# Mutating an antibody Fv against an EthD family reductase

The binder covers a largely helical surface of an EthD family reductase from a Syntrophomonadaceae bacterium, along with neighbouring strands and a loop. All structures and binding changes reported here are computational predictions, not experimental observations.

Target sequence: MVKIGSFYPNGEGATFDMKYYCEVYVPLLREWFGEALKKVVVDQGIYGGEPDAPPFFRAMGQFYFDTEEEGVSAYFSNLSKMAVERPNFTNITPIIQISQVIVEE

Starting Fv sequence: VH: EVQLVESGGGLVKPGGSLKLSCAASGFTFSKSLMSWVRQSPEKRLEWVATILPGGDETYYPDSVKGRFTISRDNAKNTLYLQMSSLRSDDTAIYYCTRYNIFSIYLDYWGQGTILTVSS VL: DIVVTQSPKFMSTSAGDRVSITCKARQDIGYDLNWYQQKPGQSPKLLIYRADTRYTGVPDRFTGSGSGTDFTLTISSVQSEDVADYFCQQGQDIQLTFGAGTKLELK

Backbone model:
């Protein structure tokens, strides 16, 4: 099992509409990725190294696939659709990483 | 270090065919998205093909769709471009390029190989 | 296709000058605009990605800015090794498109 992580860095002027992301964007991703998408986890940043420090990431979207090949194919073939939607919930350019799930409990 | 070395360019008459090769080294070729980009004599850059790591998914602009076929041999670390029904406006330098994963920028370009289509 | 229009086509300047090259996308592409440098006799090399992020090894005098439809590449103090063609490229979708290029020369 692998995941494609979208990490939205915090910063001055950064905006992120979590409601739109969860209620509109994630359902669109489920439609576009189809059965390849096995699990979704969405995180909202709380704080960084101490409670008064802003979080390093405003938000994180974690999208799970059975294989690296399925994840890369699903992501790349839907790039245009995702690009069209991104301005609807954020002005942040995400950092994207594919990772292998080593432990899941 | 990443290296991309194109070969197979040459002079071809209109309607002819030619196959380009690109030898890759210094990175995990079998996991990389790869593309061909051409540059006309007027210096215009045009994307002509992209292939996913597995080799099963390919993408082309309308200008070459049906005439060009991108393929790869992951065991030999080699990218190919089969060109057919060549026209004079296919005359260009053809560059082998590597995509950054999940991004749409081309972080490595080969030196290019020249295709000339002329009577 | 997402058309990008680059200007000026040609620029002649003096060493040490500040120069700017613009790229306009026909539609909103967020920050998905990249810049390439092509020195004489060489292949293109990535210079700036995601509108404003310098690629590895790119000098600080190169600055990318803008978002949406209007993007600028600025060279704060032109050096002789900066003589090149510069191209923008939209990175919004699979159908990559490039600007027509800007040739930078020194007087």
């Amino acid at each position: 099992m692998v995941k494609i992580g979208s990490f939205y860095p915090n910063g001055e002027g950064a905006t992120f509409d979590m409601k739109y992301y969860c209620e509109v964007y994630v359902p669109l991703l489920r439609e576009w990725f189809g059965e390849a998408l096995k699990k979704v986890v969405v995180d909202q940043g709380i704080y960084g190294g101490e409670p008064d420090a802003p979080p390093f990431f405003r938000a994180m979207g974690q999208f799970y696939f059975d294989t690296e090949e399925e994840g890369v194919s699903a992501y790349f073939s839907n790039l245009s659709k995702m690009a069209v939607e991104r301005p609807n919930f954020t002005n942040i350019t995400p950092i994207i990483q594919i990772s292998q799930v080593i432990v899941e409990e | 270090e990443v290296q991309l070395v194109e070969s197979g360019g040459g002079l071809v008459k209109p309607g002819g065919s030619l196959k380009l090769s690109c030898a890759a080294s210094g990175f995990t070729f079998s996991k990389s998205l790869m593309s061909w980009v051409r540059q006309s004599p007027e210096k215009r850059l045009e994307w002509v093909a992209t292939i996913l790591p597995g080799g099963d998914e390919t993408y082309y602009p309308d200008s070459v769709k049906g005439r060009f076929t991108i393929s790869r041999d992951n065991a030999k670390n080699t990218l190919y471009l089969q060109m057919s029904s060549l026209r004079s406006d296919d005359t260009a330098i053809y560059y082998c390029t590597r995509y950054n994963i999940f991004s749409i920028y081309l972080d490595y370009w080969g030196q290019g190989t020249i295709l000339t289509v002329s009577s | 296709d997402i058309v990008v229009t680059q200007s000026p086509k040609f620029m002649s300047t003096s060493a040490g000058d500040r120069v700017s090259i613009t790229c306009k996308a026909r539609q909103d592409i967020g920050y998905d605009l990249n810049w390439y440098q092509q020195k004489p006799g060489q292949s293109p090399k990535l210079l700036i990605y995601r509108a404003d992020t310098r690629y590895t090894g790119v000098p600080d005098r190169f600055t990318g800015s803008g978002s949406g439809t209007d993007f600028t590449l600025t060279i704060s103090s032109v050096q002789s090794e900066d003589v090149a063609d510069y191209f923008c490229q939209q990175g919004q979708d699979i159908q990559l498109t490039f600007g027509a290029g800007t040739k930078l020369e020194l007087k």

Numbering is sequential along each chain and follows no antibody scheme. Binder residues are labelled heavy or light, and unlabelled residues belong to the target.

In the starting design, heavy Leu33, Thr50, Leu52, Tyr59 and Tyr99 and light Ile94 surround the target's Phe76. Heavy Phe102 lies against Ile4, Tyr75, Ile96, Gln97 and Ile98. Salt bridges join heavy Lys31 to Glu68 and light Asp32 to Arg86. This design is the first lead, and each mutant is built on and compared with the current lead.

## 1. Light R50M

Light R50M, assessed against the target, gives essentially no change in predicted affinity. In CDR-L2, light Arg50 rests against Thr93 in the target's loop, whereas methionine only grazes Thr93 and Arg86. Neither the positive charge nor the closer contact appears essential in this design. The mutation is not kept.

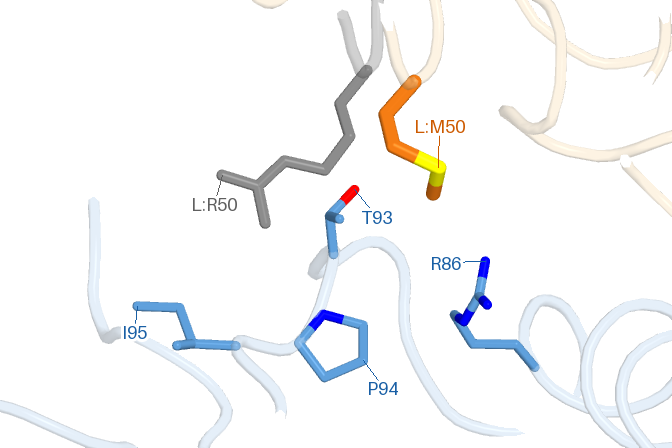
Light R50M near target Arg86, Thr93, Pro94 and Ile95, with the old side chain gray, the new one orange and target residues blue. Throughout, dashed lines are the polar contacts of just the one model drawn; the text follows the consensus of the predictions, so the two can differ.

## 2. Heavy T50A, heavy F102Y and light Y31N

With heavy T50A, heavy F102Y and light Y31N in place, the binder is predicted to hold the target more loosely. In the current lead, heavy Thr50 (CDR-H2) contacts Phe76, heavy Phe102 (CDR-H3) occupies the isoleucine-rich patch, and light Tyr31 (CDR-L1) brushes Asn91 and Thr93.

The mutant cannot be placed reliably, so its contacts are unknown. Alanine may leave a gap beside Phe76, and a tyrosine hydroxyl may fit poorly among isoleucines, but the effects cannot be separated. All three mutations are dropped.

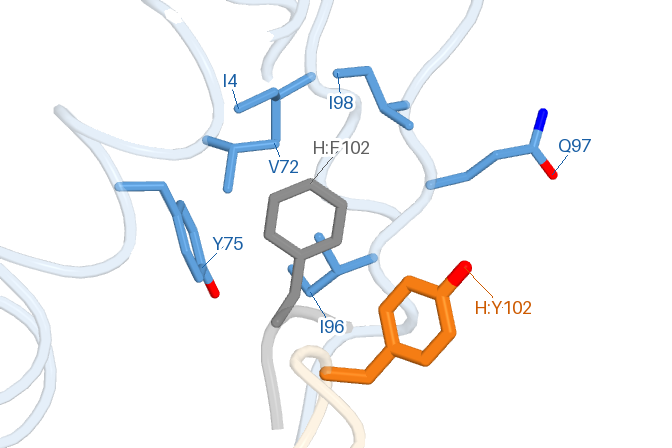
Heavy F102Y, laid onto the earlier design's pose, with target Ile4, Val72, Tyr75, Ile96, Gln97 and Ile98.

## 3. Heavy L52F

Modelled engagement of the target by heavy L52F wanes sharply. Heavy Leu52 in CDR-H2 fits against Ser73 and Phe76, and the phenylalanine mutant yields no dependable binding geometry. Both side chains are hydrophobic, so size and shape are the likely problem: a rigid ring may not fit this close to the helix. Leucine stays.

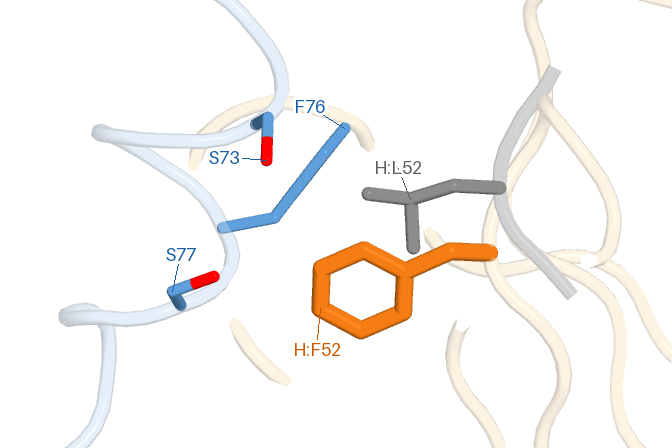
Heavy L52F beside target Ser73, Phe76 and Ser77.

## 4. Heavy E57Q

Heavy E57Q is expected to bind on par with the current lead. Heavy Glu57 in CDR-H2 hydrogen-bonds to Ser73, and glutamine bonds to both Ser73 and Ser77. Heavy Ile101 also gains contact with Tyr75 and Phe76, though these additions bring no clear benefit. A serine hydroxyl can pair with either an amide or a carboxylate, which may explain why the charge is dispensable. The lead is unchanged.

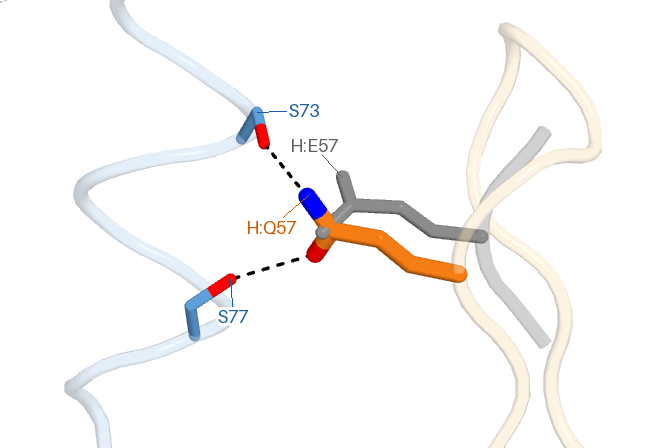
Heavy E57Q with target Ser73 and Ser77.

## 5. Heavy E57Y

Heavy E57Y amounts to a downgrade in predicted binding. It replaces the CDR-H2 glutamate that bonds to Ser73, and the resulting complex is too uncertain to assign contacts. Tyrosine can form hydrogen bonds, but its bulky ring may hold the hydroxyl out of position for the serine. The mutation is discarded.

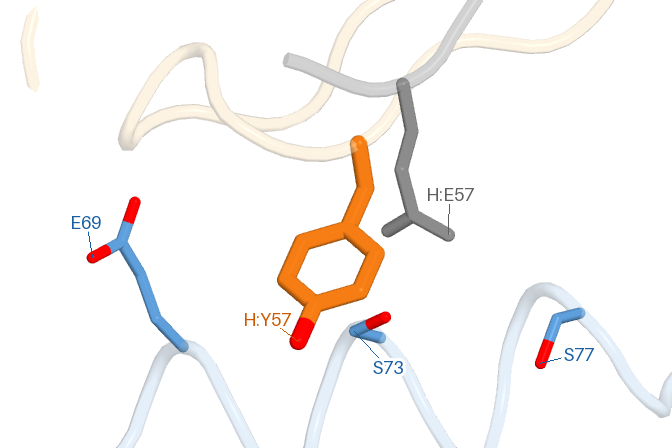
Heavy E57Y near target Glu69, Ser73 and Ser77.

## 6. Heavy E57F

Heavy E57F pushes computed binding downward. Phenylalanine has no polar group to take over the bond to Ser73, and the mutant's position on the target is again unresolved. Taken together, the substitutions here suggest that the serine-bearing side of the helix suits a slender, flexible polar partner. Heavy Glu57 is retained.

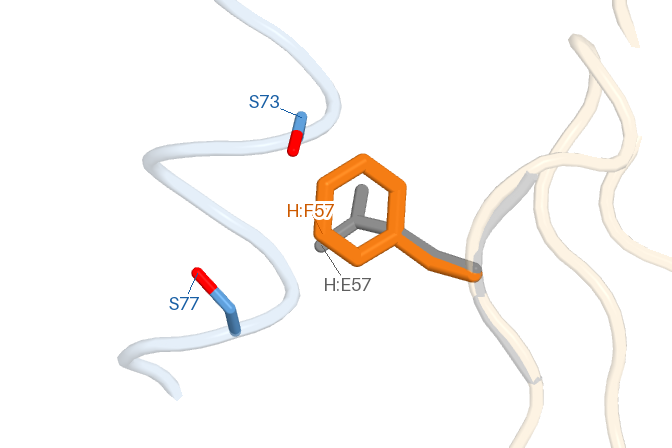
Heavy E57F, laid onto the earlier design's pose, with target Ser73 and Ser77.

## 7. Light Y31L, Q92Y and I94K

Light Y31L, Q92Y and I94K together give a large gain in predicted affinity. Where light Tyr31 only skims the target's loop, leucine settles against Thr93, with a backbone hydrogen bond to that residue. In CDR-L3, light Tyr92 keeps the glutamine's contact with Ala83, bonds to its backbone and extends to Arg86. Light Lys94 preserves the isoleucine's contact with Phe76 and adds a hydrogen bond to its backbone.

Elsewhere, heavy Ile101 meets Tyr75 and Phe76, and light Arg50 trades its close contact with Thr93 for a bond to that residue's backbone. Tyrosine and lysine each combine a nonpolar body with a polar tip, which plausibly suits a surface offering both side chains and accessible backbone. No single mutation can be credited, and the triple mutant becomes the current lead.

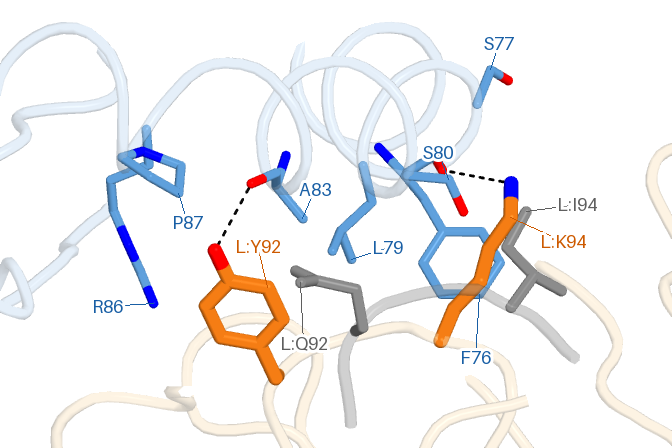
Light Q92Y and I94K with target Phe76, Ser77, Leu79, Ser80, Ala83, Arg86 and Pro87.

## 8. Heavy Y99R

Once heavy Y99R is introduced, the binder is modelled to bind more loosely. Arginine at this CDR-H3 position still contacts Phe76, and light Lys94 gains a bond to the Ser77 backbone. However, heavy Ile101 loses Tyr75 and Phe76, and light Tyr92 loses Arg86. A flexible, charged side chain probably supports the hydrophobic cluster less well than an aromatic ring does. Tyrosine is kept.

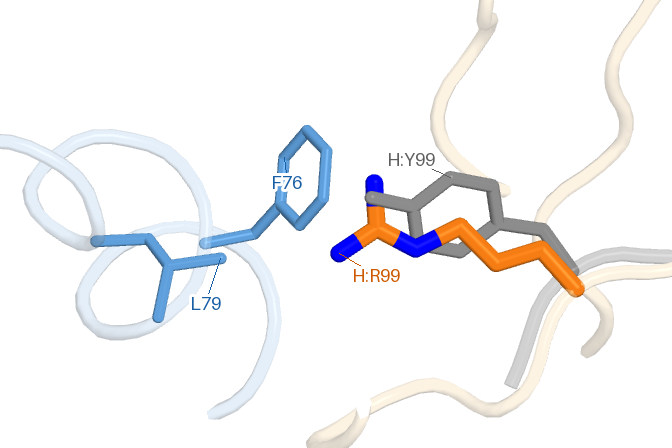
Heavy Y99R with target Phe76 and Leu79.

## 9. Heavy I104L, light L31Y and light K94S

With heavy I104L, light L31Y and light K94S, predicted engagement of the target weakens. Heavy Ile104 in CDR-H3 lies against Leu79, which the leucine scarcely reaches. Light Tyr31 retains the backbone bond with Thr93 but not the close fit. Light Ser94 contacts Phe76 and Leu79 without the lysine's bond to the Phe76 backbone.

Heavy Phe102 also loses Ile4, and heavy Glu57 loses a bond to Ser77 present in the current lead. The decline cannot be assigned to one mutation, and none is carried forward.

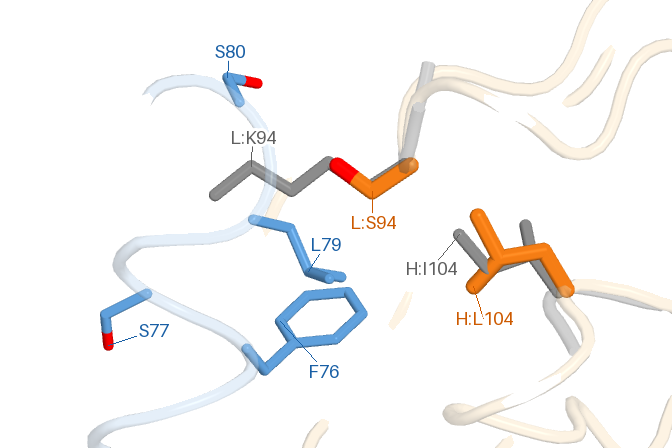
Light K94S and heavy I104L with target Phe76, Ser77, Leu79 and Ser80.

## 10. Heavy G54H, light G30Y and light K94V

The mutant combining heavy G54H, light G30Y and light K94V is expected to bind far more weakly than the current lead. Both glycines have only marginal contacts, heavy Gly54 (CDR-H2) with Glu69 and light Gly30 (CDR-L1) with Thr93. Heavy His54 now rests against Glu69 and hydrogen-bonds to it, while light Tyr30 meets Pro87.

Light Val94, however, gives up Phe76 and merely grazes Ser80. Light Leu31 and Arg50 also lose their hold on Thr93. The new contacts appear not to compensate for these losses, and the mutant is set aside.

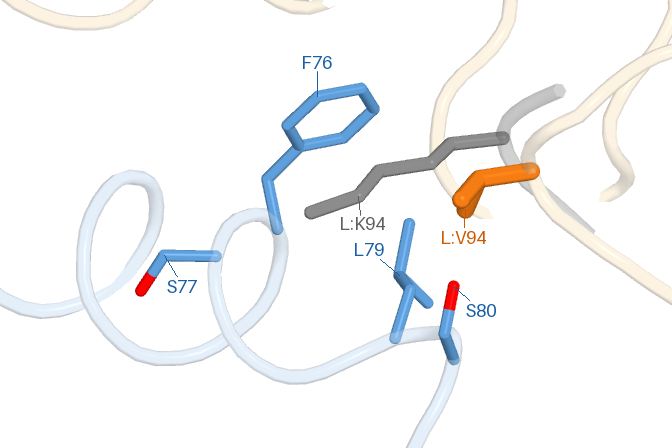
Light K94V with target Phe76, Ser77, Leu79 and Ser80.

## 11. Heavy I104N

Heavy I104N counts as an upgrade to predicted binding. The isoleucine's contact with Leu79 gives way to slight asparagine contacts with Phe76 and Leu79. Light Asp93 now lies against Leu79, while heavy Glu57 loses its bond to Ser77.

A small polar residue may let CDR-L3 settle closer to the helix, although the contacts do not establish this. The result also suggests that loosening this position's contact with Leu79 does not by itself explain mutant 9. This mutant becomes the current lead.

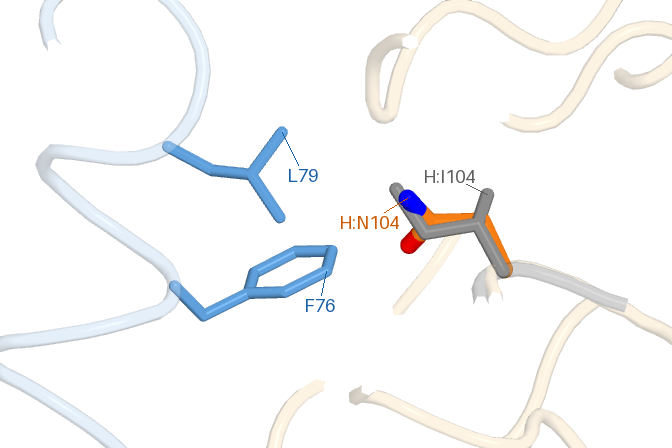
Heavy I104N with target Phe76 and Leu79.

## 12. Light Q95F

Light Q95F moves computed binding upward. Light Gln95 in CDR-L3 has no persistent contact with the target, and phenylalanine only brushes Ser80. So little contact does not explain the gain, though the ring might help steady the loop that carries light Tyr92 and Lys94. The mutation joins the current lead.

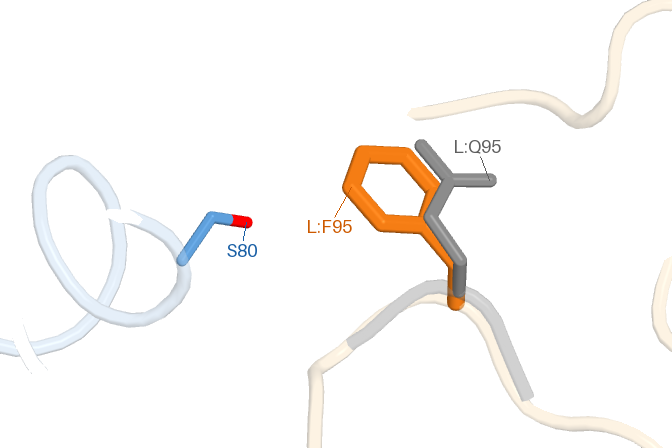
Light Q95F near target Ser80.

## 13. Heavy Y99R

Heavy Y99R, assessed on the updated lead, gives a loss in predicted affinity. As in mutant 8, arginine keeps the tyrosine's contact with Phe76 while heavy Ile101 loses its own. Light Lys94 gains contact with Leu79. The same outcome in a second background supports the inference that tyrosine helps organize the residues around Phe76, and it is retained.

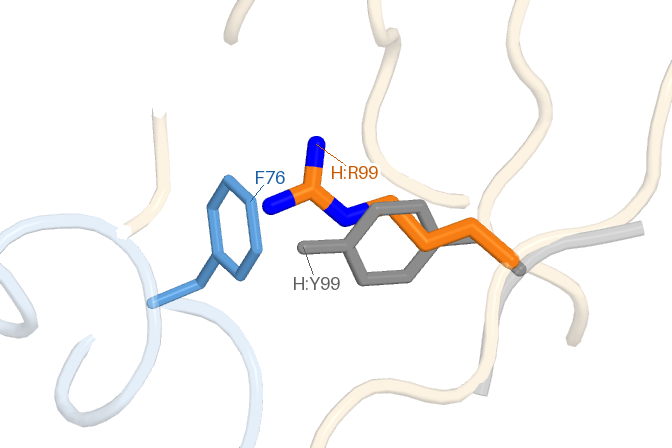
Heavy Y99R beside target Phe76.

## 14. Heavy I101V

With heavy I101V, the binder is predicted to hold the target about as before. Heavy Ile101 in CDR-H3 spans Val72, Tyr75 and Phe76. Valine, shorter by one carbon, keeps the aromatic partners but loses Val72, and heavy Phe102 loses Gln97. Those peripheral contacts seem to matter little while a branched hydrophobic residue still faces the rings. The lead keeps isoleucine.

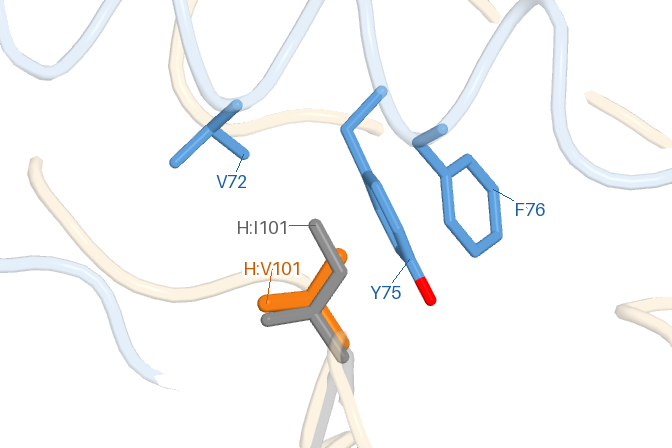
Heavy I101V with target Val72, Tyr75 and Phe76.

## 15. Heavy G54D, heavy Y99R and light Y55H

With heavy G54D, heavy Y99R and light Y55H, modelled engagement of the target falls steeply. Neither heavy position 54 (CDR-H2) nor light position 55 (CDR-L2) has a lasting target contact before or after mutation. Heavy Arg99 still meets Phe76, but heavy Ile101 loses Tyr75 and Phe76.

Light Arg50 exchanges contact with Ile95 for a bond to the Pro94 backbone, heavy Lys31 closes on Glu68, and heavy Glu57 regains its bond to Ser77. Heavy Y99R probably contributes to the decline, given its effect alone, but the contacts do not account for the greater loss here. All three mutations are dropped.

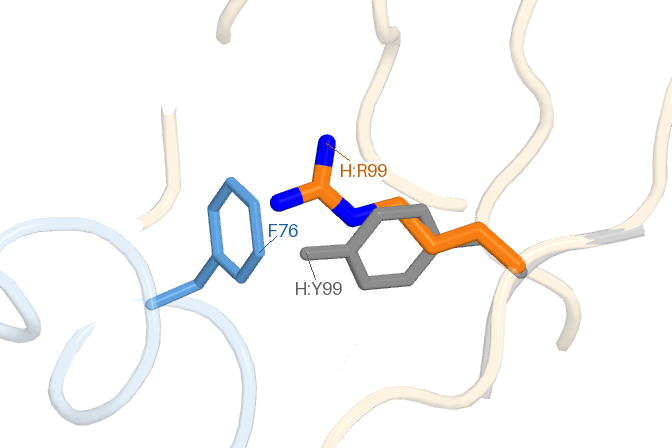
Heavy Y99R with target Phe76.

## 16. Light L33F

Light L33F is expected to bind about as well as the current lead. Neither leucine nor phenylalanine at this CDR-L1 position maintains contact with the target. The larger hydrophobic residue appears to be tolerated without benefit, and it is not adopted.

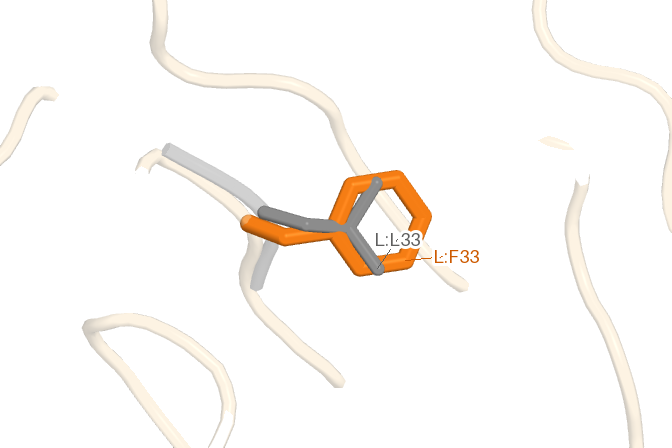
Light L33F, with no target residue close enough to be drawn.

## The final design

Mutant 12 is the best design overall and is predicted to bind far better than the starting Fv, with a confidently modelled interface. It carries heavy I104N and light Y31L, Q92Y, I94K and Q95F.

Final Fv sequence: VH: EVQLVESGGGLVKPGGSLKLSCAASGFTFSKSLMSWVRQSPEKRLEWVATILPGGDETYYPDSVKGRFTISRDNAKNTLYLQMSSLRSDDTAIYYCTRYNIFSNYLDYWGQGTILTVSS VL: DIVVTQSPKFMSTSAGDRVSITCKARQDIGLDLNWYQQKPGQSPKLLIYRADTRYTGVPDRFTGSGSGTDFTLTISSVQSEDVADYFCQQGYDKFLTFGAGTKLELK

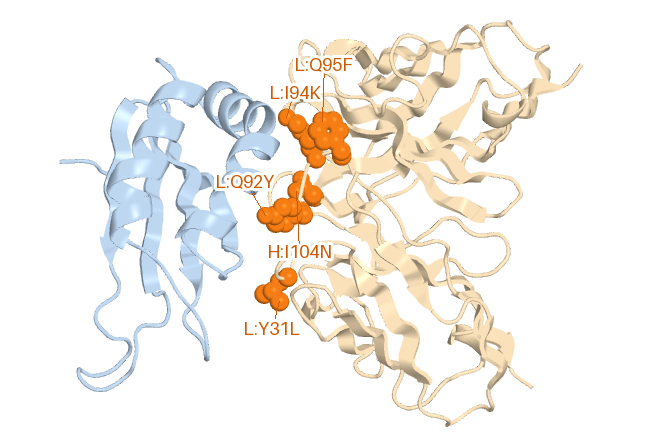
The final complex, with the target pale blue, the binder pale orange and side chains that differ from the start shown as orange spheres.

## What the target favors in a binder

The predictions favor a close, largely hydrophobic enclosure for Phe76, formed by heavy Leu33, Thr50, Leu52, Tyr59, Tyr99 and Ile101. Within it, position 52 prefers leucine to phenylalanine, position 99 prefers tyrosine to arginine, and position 101 accepts isoleucine or valine. Heavy Phe102 covers the adjacent nonpolar patch, although it is never varied alone.

Polar contacts surround this centre. Ser73 suits glutamate or glutamine at heavy 57, and the salt bridges from heavy Lys31 to Glu68 and light Asp32 to Arg86 remain in the final design. As a group, light Leu31, Tyr92 and Lys94 are favored, pairing close contact with backbone hydrogen bonds at Thr93, Ala83 and Phe76, respectively. Light Asp93 meets Leu79 and bonds to Ser80. Asparagine at heavy 104 and phenylalanine at light 95 each improve predicted binding despite little direct contact.

The predictions argue against aromatic rings at heavy 52 and 57, arginine at heavy 99, and combinations that gain peripheral contacts at the expense of those with Phe76 and Thr93.